# Side-chain changes in a nanobody designed against a Brachyspira DUF1911 protein

The target was a DUF1911 domain-containing protein from Brachyspira, or possibly one domain of it.

Target sequence: MRDKLKDEKYFRNYLTKLQKEMSIVKYPGYLSTLFFKTIMAKYSIGENVASLMDDYNNMIDIFIKSFDKEMTSYDSILSALSLSVIFNIENIKKLEIIIKESEKYNDYIIQFLFNSKNYNDYNVKWEDMLPIKDIIEDCKNNNKKEAEKKMKSYLDNWYNNNEDAYWYETHKSKAKIYFGYWCLEAASLTYLLDLDDSEYLDNQYYPKDLVKYARENKTI

Starting nanobody, numbered sequentially along the chain: QVQLVESGGGLVQTGGSLRLSCAASGRTSRISSVGWFRQAPGKEREFVSSILWIVDSTFYANSVKGRFTISRDNAKNTVYLQMNSLKAEDTAVYYCAATRDPGMIITEEDDAQYWGQGTQVTVSS

All structures and binding outcomes described here were predicted by computation, and none came from an assay.

## The CDR3 loop

Round 1 tested G103F, which is best thought of as a downgrade to predicted binding. Binder Gly103 had made only glancing contact with target Glu21, Tyr30, Thr33, Leu34 and Lys37. With phenylalanine there, the binder could not be placed on the target with confidence. A glycine with so many close neighbours may have left no room for a ring. The starting design remained the current lead.

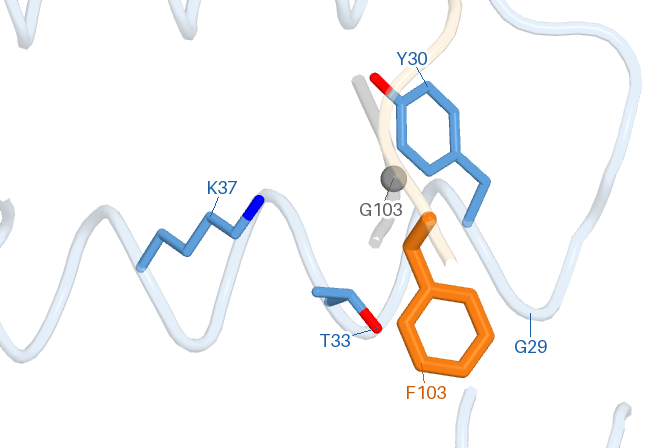
G103F beside target Tyr30, Thr33 and Lys37, with the old side chain in gray, the new one in orange and target residues in blue. Here and below, any dashes link polar atoms that lie close in one sampled model; some don't hold up in repeat predictions, and the text doesn't count them.

In round 2, M104Y probably left the binder holding the target less tightly, according to the prediction, and it was dropped. Binder Met104 had rested against target Lys17 and Glu21, whereas the tyrosine variant had no reliable bound arrangement. Methionine can bend to follow a helix surface, and a rigid, wider ring plausibly could not.

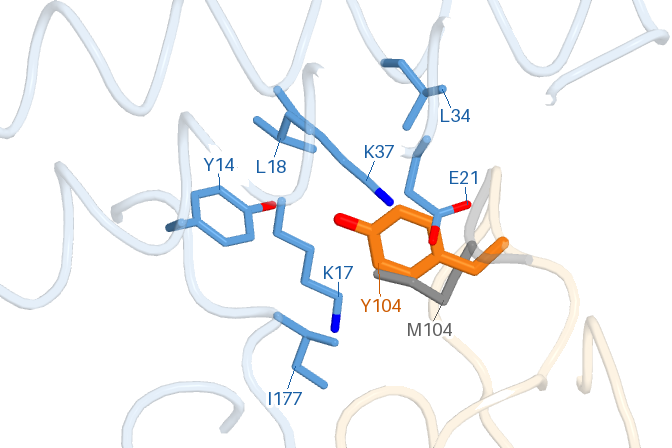
M104Y among target Lys17, Leu18, Glu21 and Leu34.

In round 3, the binder was altered by P102M and D110E. Its predicted grip was thereby loosened, and neither change was kept. Binder Pro102 had lain against target Tyr166 and hydrogen-bonded through its backbone to target Lys37. Binder Asp110 had held target Lys17 and Lys176 through both salt bridges and backbone hydrogen bonds. The variant's placement was uncertain. Glutamate keeps the charge but carries it farther out, which may have disturbed this network, although the loss of proline could also have mattered.

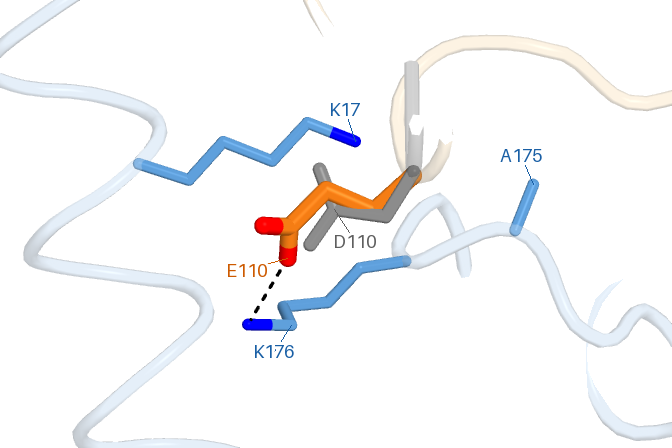
D110E beside target Lys17, Ala175 and Lys176.

G103Y, in round 4, was expected to weaken the complex and was set aside. As with phenylalanine, the light contacts of binder Gly103 gave way to a complex that could not be modelled with confidence. The hydroxyl offered no rescue, which suggested that the difficulty lay in aromatic bulk or in losing glycine's backbone freedom.

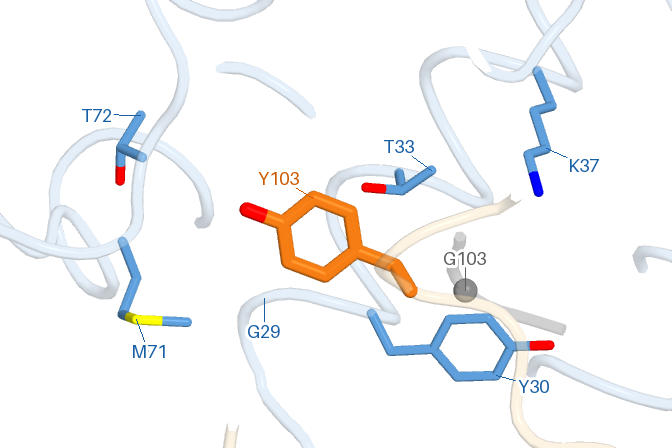
G103Y near target Tyr30, Thr33, Lys37 and Met71.

## CDR2 and CDR3 along the target's helices and loops

Round 5 combined F59Y, P102E and I105T, which amounted to a large upgrade to predicted binding. Binder Phe59 in CDR2 had made no lasting contact. Tyr59 lay against target Ile24 and Lys26 and hydrogen-bonded to their backbone, a role its added hydroxyl makes possible. Nearby, binder Ile54 came to touch target Tyr27, while target Lys26 gained packing from binder Ser57 and a hydrogen bond from the backbone of binder Thr58.

In CDR3, Glu102 retained the proline's contacts. Binder Thr105 kept the backbone hydrogen bond to target Glu21 and the contact with Ile24, but not that with Val25. The new contacts pointed to Tyr59 as a likely contributor, though no change was tested alone. All three were carried into the current lead.

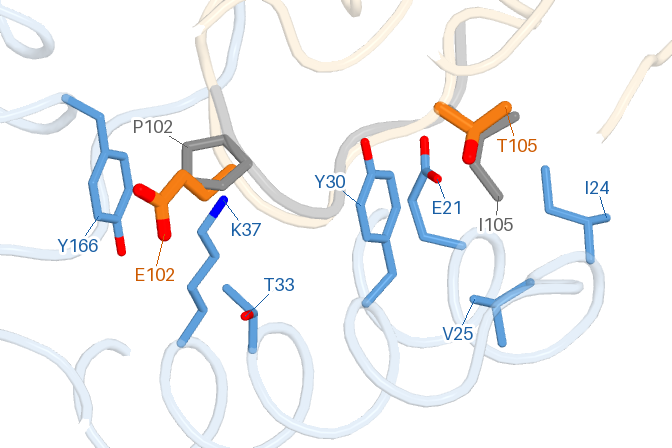
P102E and I105T with target Glu21, Ile24, Val25, Lys37 and Tyr166.

In round 6, D101M with D110G probably left the binder far less tightly bound, as modelled, so the current lead stood. Binder Asp101 had formed a salt bridge with target Lys37 and touched Ile177, and binder Asp110 had paired with target Lys17 and Lys176. Neither replacement carries a charge, and no dependable placement emerged. These lysines appeared to need acidic partners, but the cost could not be divided between the changes.

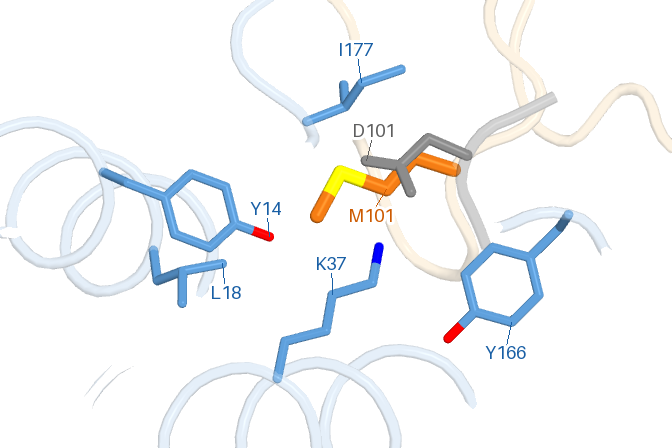
D101M near target Lys37, Tyr166 and Ile177, with the variant laid onto the earlier design's pose.

Round 7 altered the binder by T58I and Y59A. Its computed grip was greatly loosened, and the pair was discarded. Both positions lost their steady contacts, which removed their hydrogen bonds and packing at target Ile24 and Lys26. Binder Ser57 also let go of target Lys26, and binder Ser32 lost a backbone hydrogen bond to target Tyr30. Binder Thr105 left target Ile24 while gaining a hydrogen bond to Glu21. Alanine has neither ring nor hydroxyl, so the result fitted an anchoring role for Tyr59, although T58I may have shared the blame.

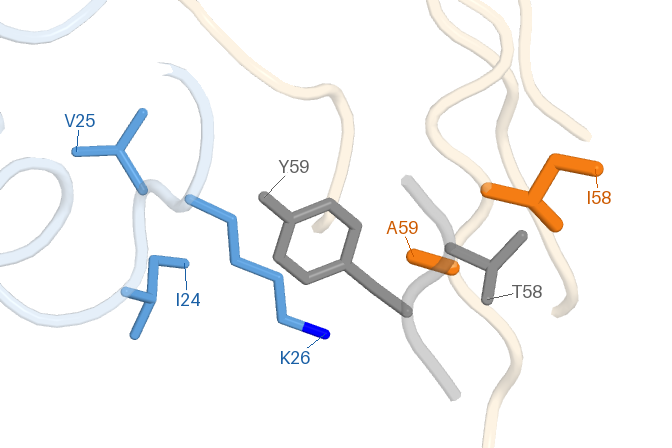
T58I and Y59A beside target Ile24, Val25 and Lys26.

## Around target Asp164 and Tyr166

R30M and S57G, made together in round 8, were expected to strengthen the complex, and both entered the current lead. Binder Arg30 in CDR1 had hydrogen-bonded to the backbone of target Asp164, whereas Met30 settled against target Asp164 and Tyr166. Binder Gly57 gave up the serine's contact with target Lys26, and binder Ile54 lost its contact with target Tyr27. Methionine packs well on aromatic rings, which might explain the gain, but a more flexible CDR2 could also have helped.

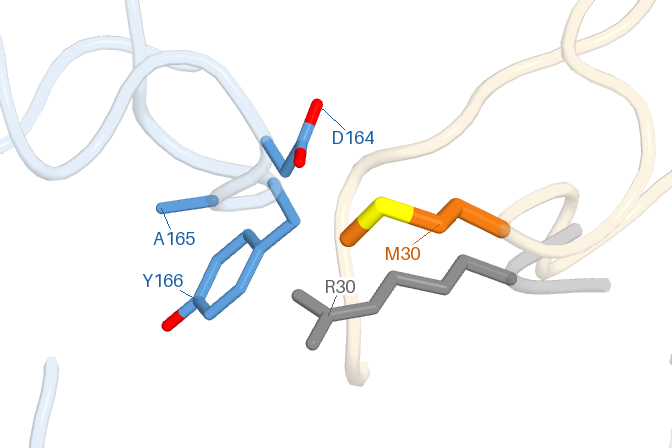
R30M beside target Asp164, Ala165 and Tyr166.

Round 9 introduced R100L, which can be regarded as an upgrade to modelled binding and was carried forward. Binder Arg100 in CDR3 had only brushed target Asp164, Ala165 and Tyr166, and Leu100 merely grazed Tyr166. Binder Arg27 exchanged its salt bridge with target Asp164 for a hydrogen bond to that residue's backbone. The gain belonged to this single change, but the contacts did not explain it.

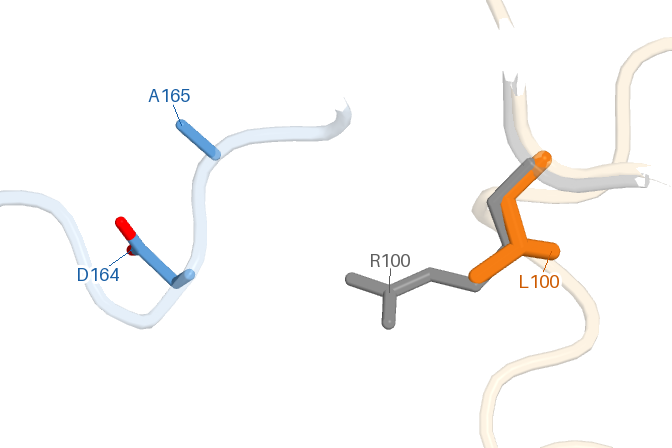
R100L near target Asp164 and Ala165.

## CDR3 at target Lys17, Lys20 and Ile177

In round 10, E108R and Q113Y probably left the binder attached much less tightly, by the prediction, and were rejected. Binder Glu108 had formed a salt bridge with target Lys20, whereas Arg108 paired with target Glu21. Binder Tyr113 touched target Ile177, as the glutamine had.

The binder also shifted on the target. Its Met30 and Leu52 came away from target Tyr166 and Tyr30, respectively, while its Leu100 met Tyr166 and its Arg27 returned to a salt bridge with target Asp164. The new ion pairs evidently did not make up for what was lost. Either the charge reversal or the larger ring could have caused the shift.

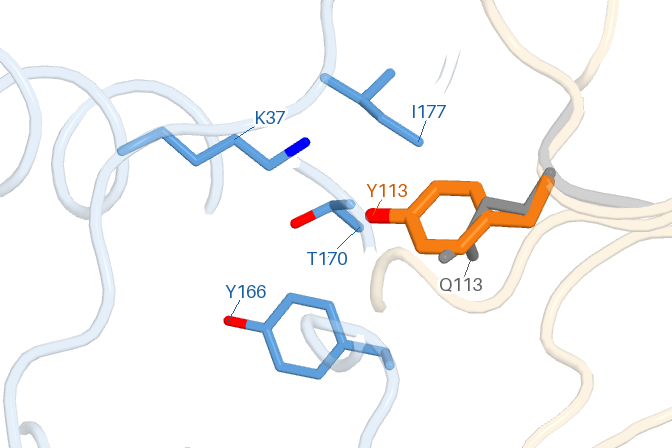
Q113Y near target Tyr166, Thr170 and Ile177, with the old binder laid onto the new pose.

In round 11, the binder was altered by D111N. Its predicted grip stayed about as it was, and the current lead kept the aspartate. Binder Asp111 had formed a salt bridge with target Lys17 while sitting close to the like-charged Glu21. Asn111 hydrogen-bonded to both and lay against Lys17. Elsewhere, binder Val55 gained contact with target Tyr30, and binder Glu108 lost its salt bridge with target Lys20. Relief of repulsion and the new contacts may have roughly balanced the lost ion pairs.

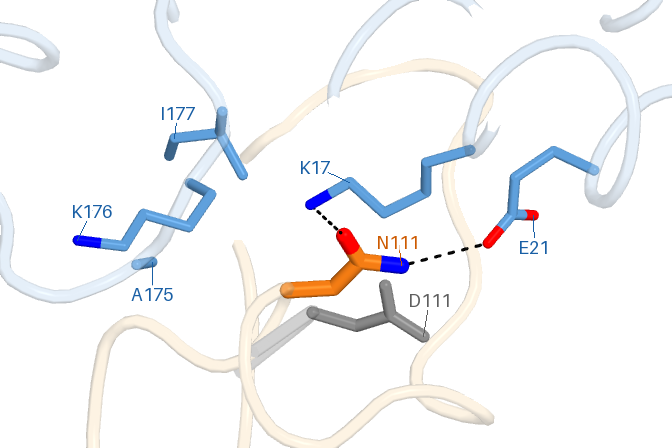
D111N with target Lys17, Glu21, Lys176 and Ile177.

## CDR1 at target Tyr30

S32N and S33A, in round 12, were expected to make the complex stronger, and both joined the current lead. Binder Asn32 hydrogen-bonded to target Tyr30, as Ser32 had, and binder position 33 had no persistent target contact before or after. The contacts therefore left the gain unexplained. A better hydrogen-bond geometry or an effect on loop shape was possible, and neither change could be credited alone.

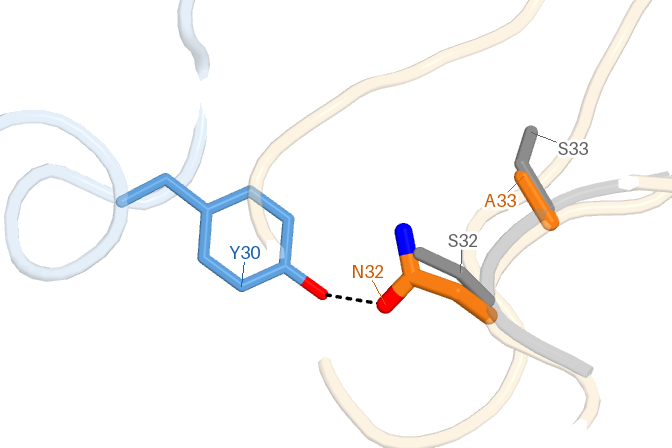
S32N and S33A beside target Tyr30.

## The acidic residues of CDR3 and the surrounding contacts

Round 13 paired D101E with D110E, best thought of as a large downgrade to predicted binding, and the current lead was retained. The binder's aspartates had formed salt bridges with target Lys37, Lys17 and Lys176. Both charges were preserved, yet the variant could not be positioned reliably, which implied that side-chain length mattered as well. D110E had also featured in round 3, but it was not isolated on either occasion.

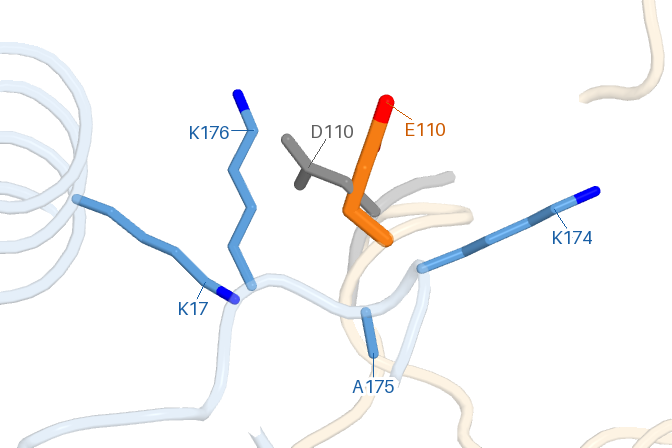
D110E with target Lys17, Lys174, Ala175 and Lys176.

In round 14, D111G and Q113F probably left the binder with a far weaker hold, as computed, and neither was adopted. Binder Gly111 lost the salt bridge to target Lys17 and only skimmed the surface, and neighbouring Asp110 lost its own bridge to that lysine. Binder Phe113 kept the contact with target Ile177 and added Ser173. Since asparagine had been tolerated at position 111, a polar partner for Lys17 may have mattered more than charge there. An aromatic residue at 113, also present in round 10, could equally have been at fault.

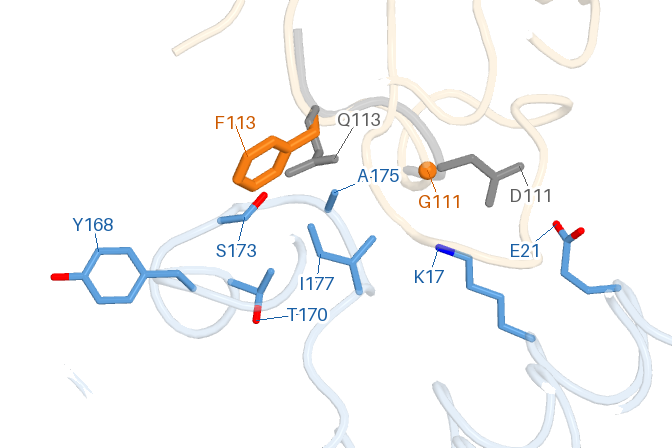
D111G and Q113F among target Lys17, Glu21, Ser173 and Ile177.

Round 15 altered the binder by V55G and E102K. Its modelled grip was thereby much loosened, and the current lead was unchanged. Binder Val55 had rested on target Tyr27 and Tyr30, contacts that glycine did not maintain. Binder Lys102 kept the backbone hydrogen bond to target Lys37 and the contact with Tyr166. Binder Tyr59 and Met104 lost their packing on target Ile24 and Leu18, respectively, while binder Asp110 gained a backbone hydrogen bond to target Lys17. Lost hydrophobic contact, a positive charge near Lys37, or both could have accounted for the decline.

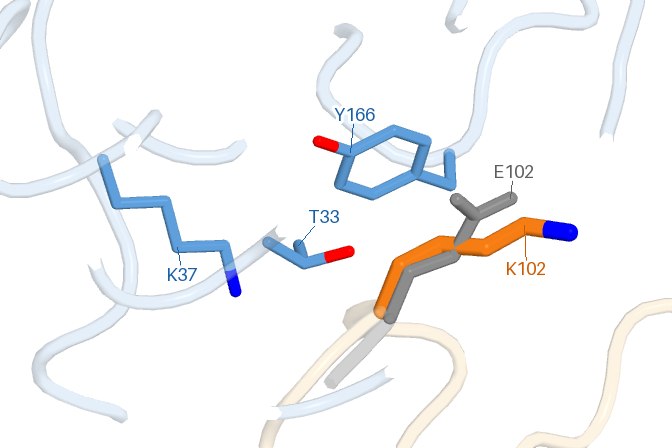
E102K beside target Thr33, Lys37 and Tyr166.

## The whole interface

The best design came from round 12 and was predicted to bind far better than the start, with a confidently modelled interface. It carried R30M, S32N, S33A, S57G, F59Y, R100L, P102E and I105T.

Final sequence: QVQLVESGGGLVQTGGSLRLSCAASGRTSMINAVGWFRQAPGKEREFVSSILWIVDGTYYANSVKGRFTISRDNAKNTVYLQMNSLKAEDTAVYYCAATLDEGMTITEEDDAQYWGQGTQVTVSS

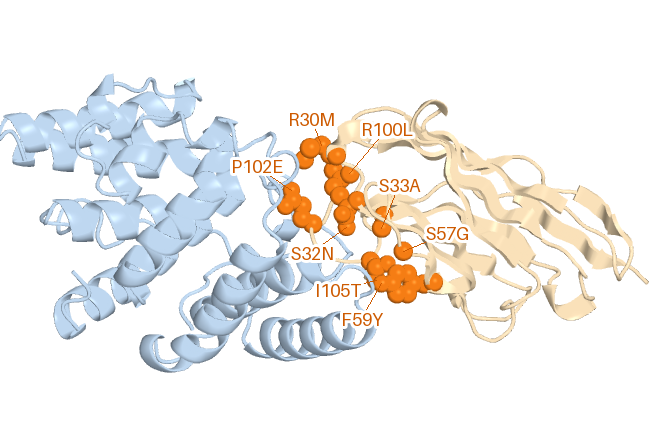
The final complex, with the target in pale blue, the binder in pale orange and side chains that differ from the start as orange spheres.

The predictions favored an acidic CDR3 facing the target's lysines: binder Asp101 at Lys37, Glu108 at Lys20, and Asp110 at Lys17 and Lys176. Binder position 111 accepted aspartate or asparagine. Against the target's helices, a small Gly103 and a flexible Met104 were preferred, while binder positions 102 and 105 hydrogen-bonded through their backbones. Leucine was favored over arginine at position 100 despite little direct contact.

In CDR2, the favored designs set Tyr59 against the backbone of target Ile24 and Lys26, and placed hydrophobic Leu52 and Val55 on the patch formed by target Tyr27 and Tyr30. In CDR1, they offered Met30 to target Tyr166 and a hydrogen-bonding Asn32 to target Tyr30.

The predictions disfavored aromatic rings at binder position 103 and tyrosine at 104. On the less certain evidence of paired changes, they also argued against lengthening or neutralizing Asp101 and Asp110, placing positive charge at 102 or 108, cutting back the side chains at 55, 59 or 111, and adding a ring at 113.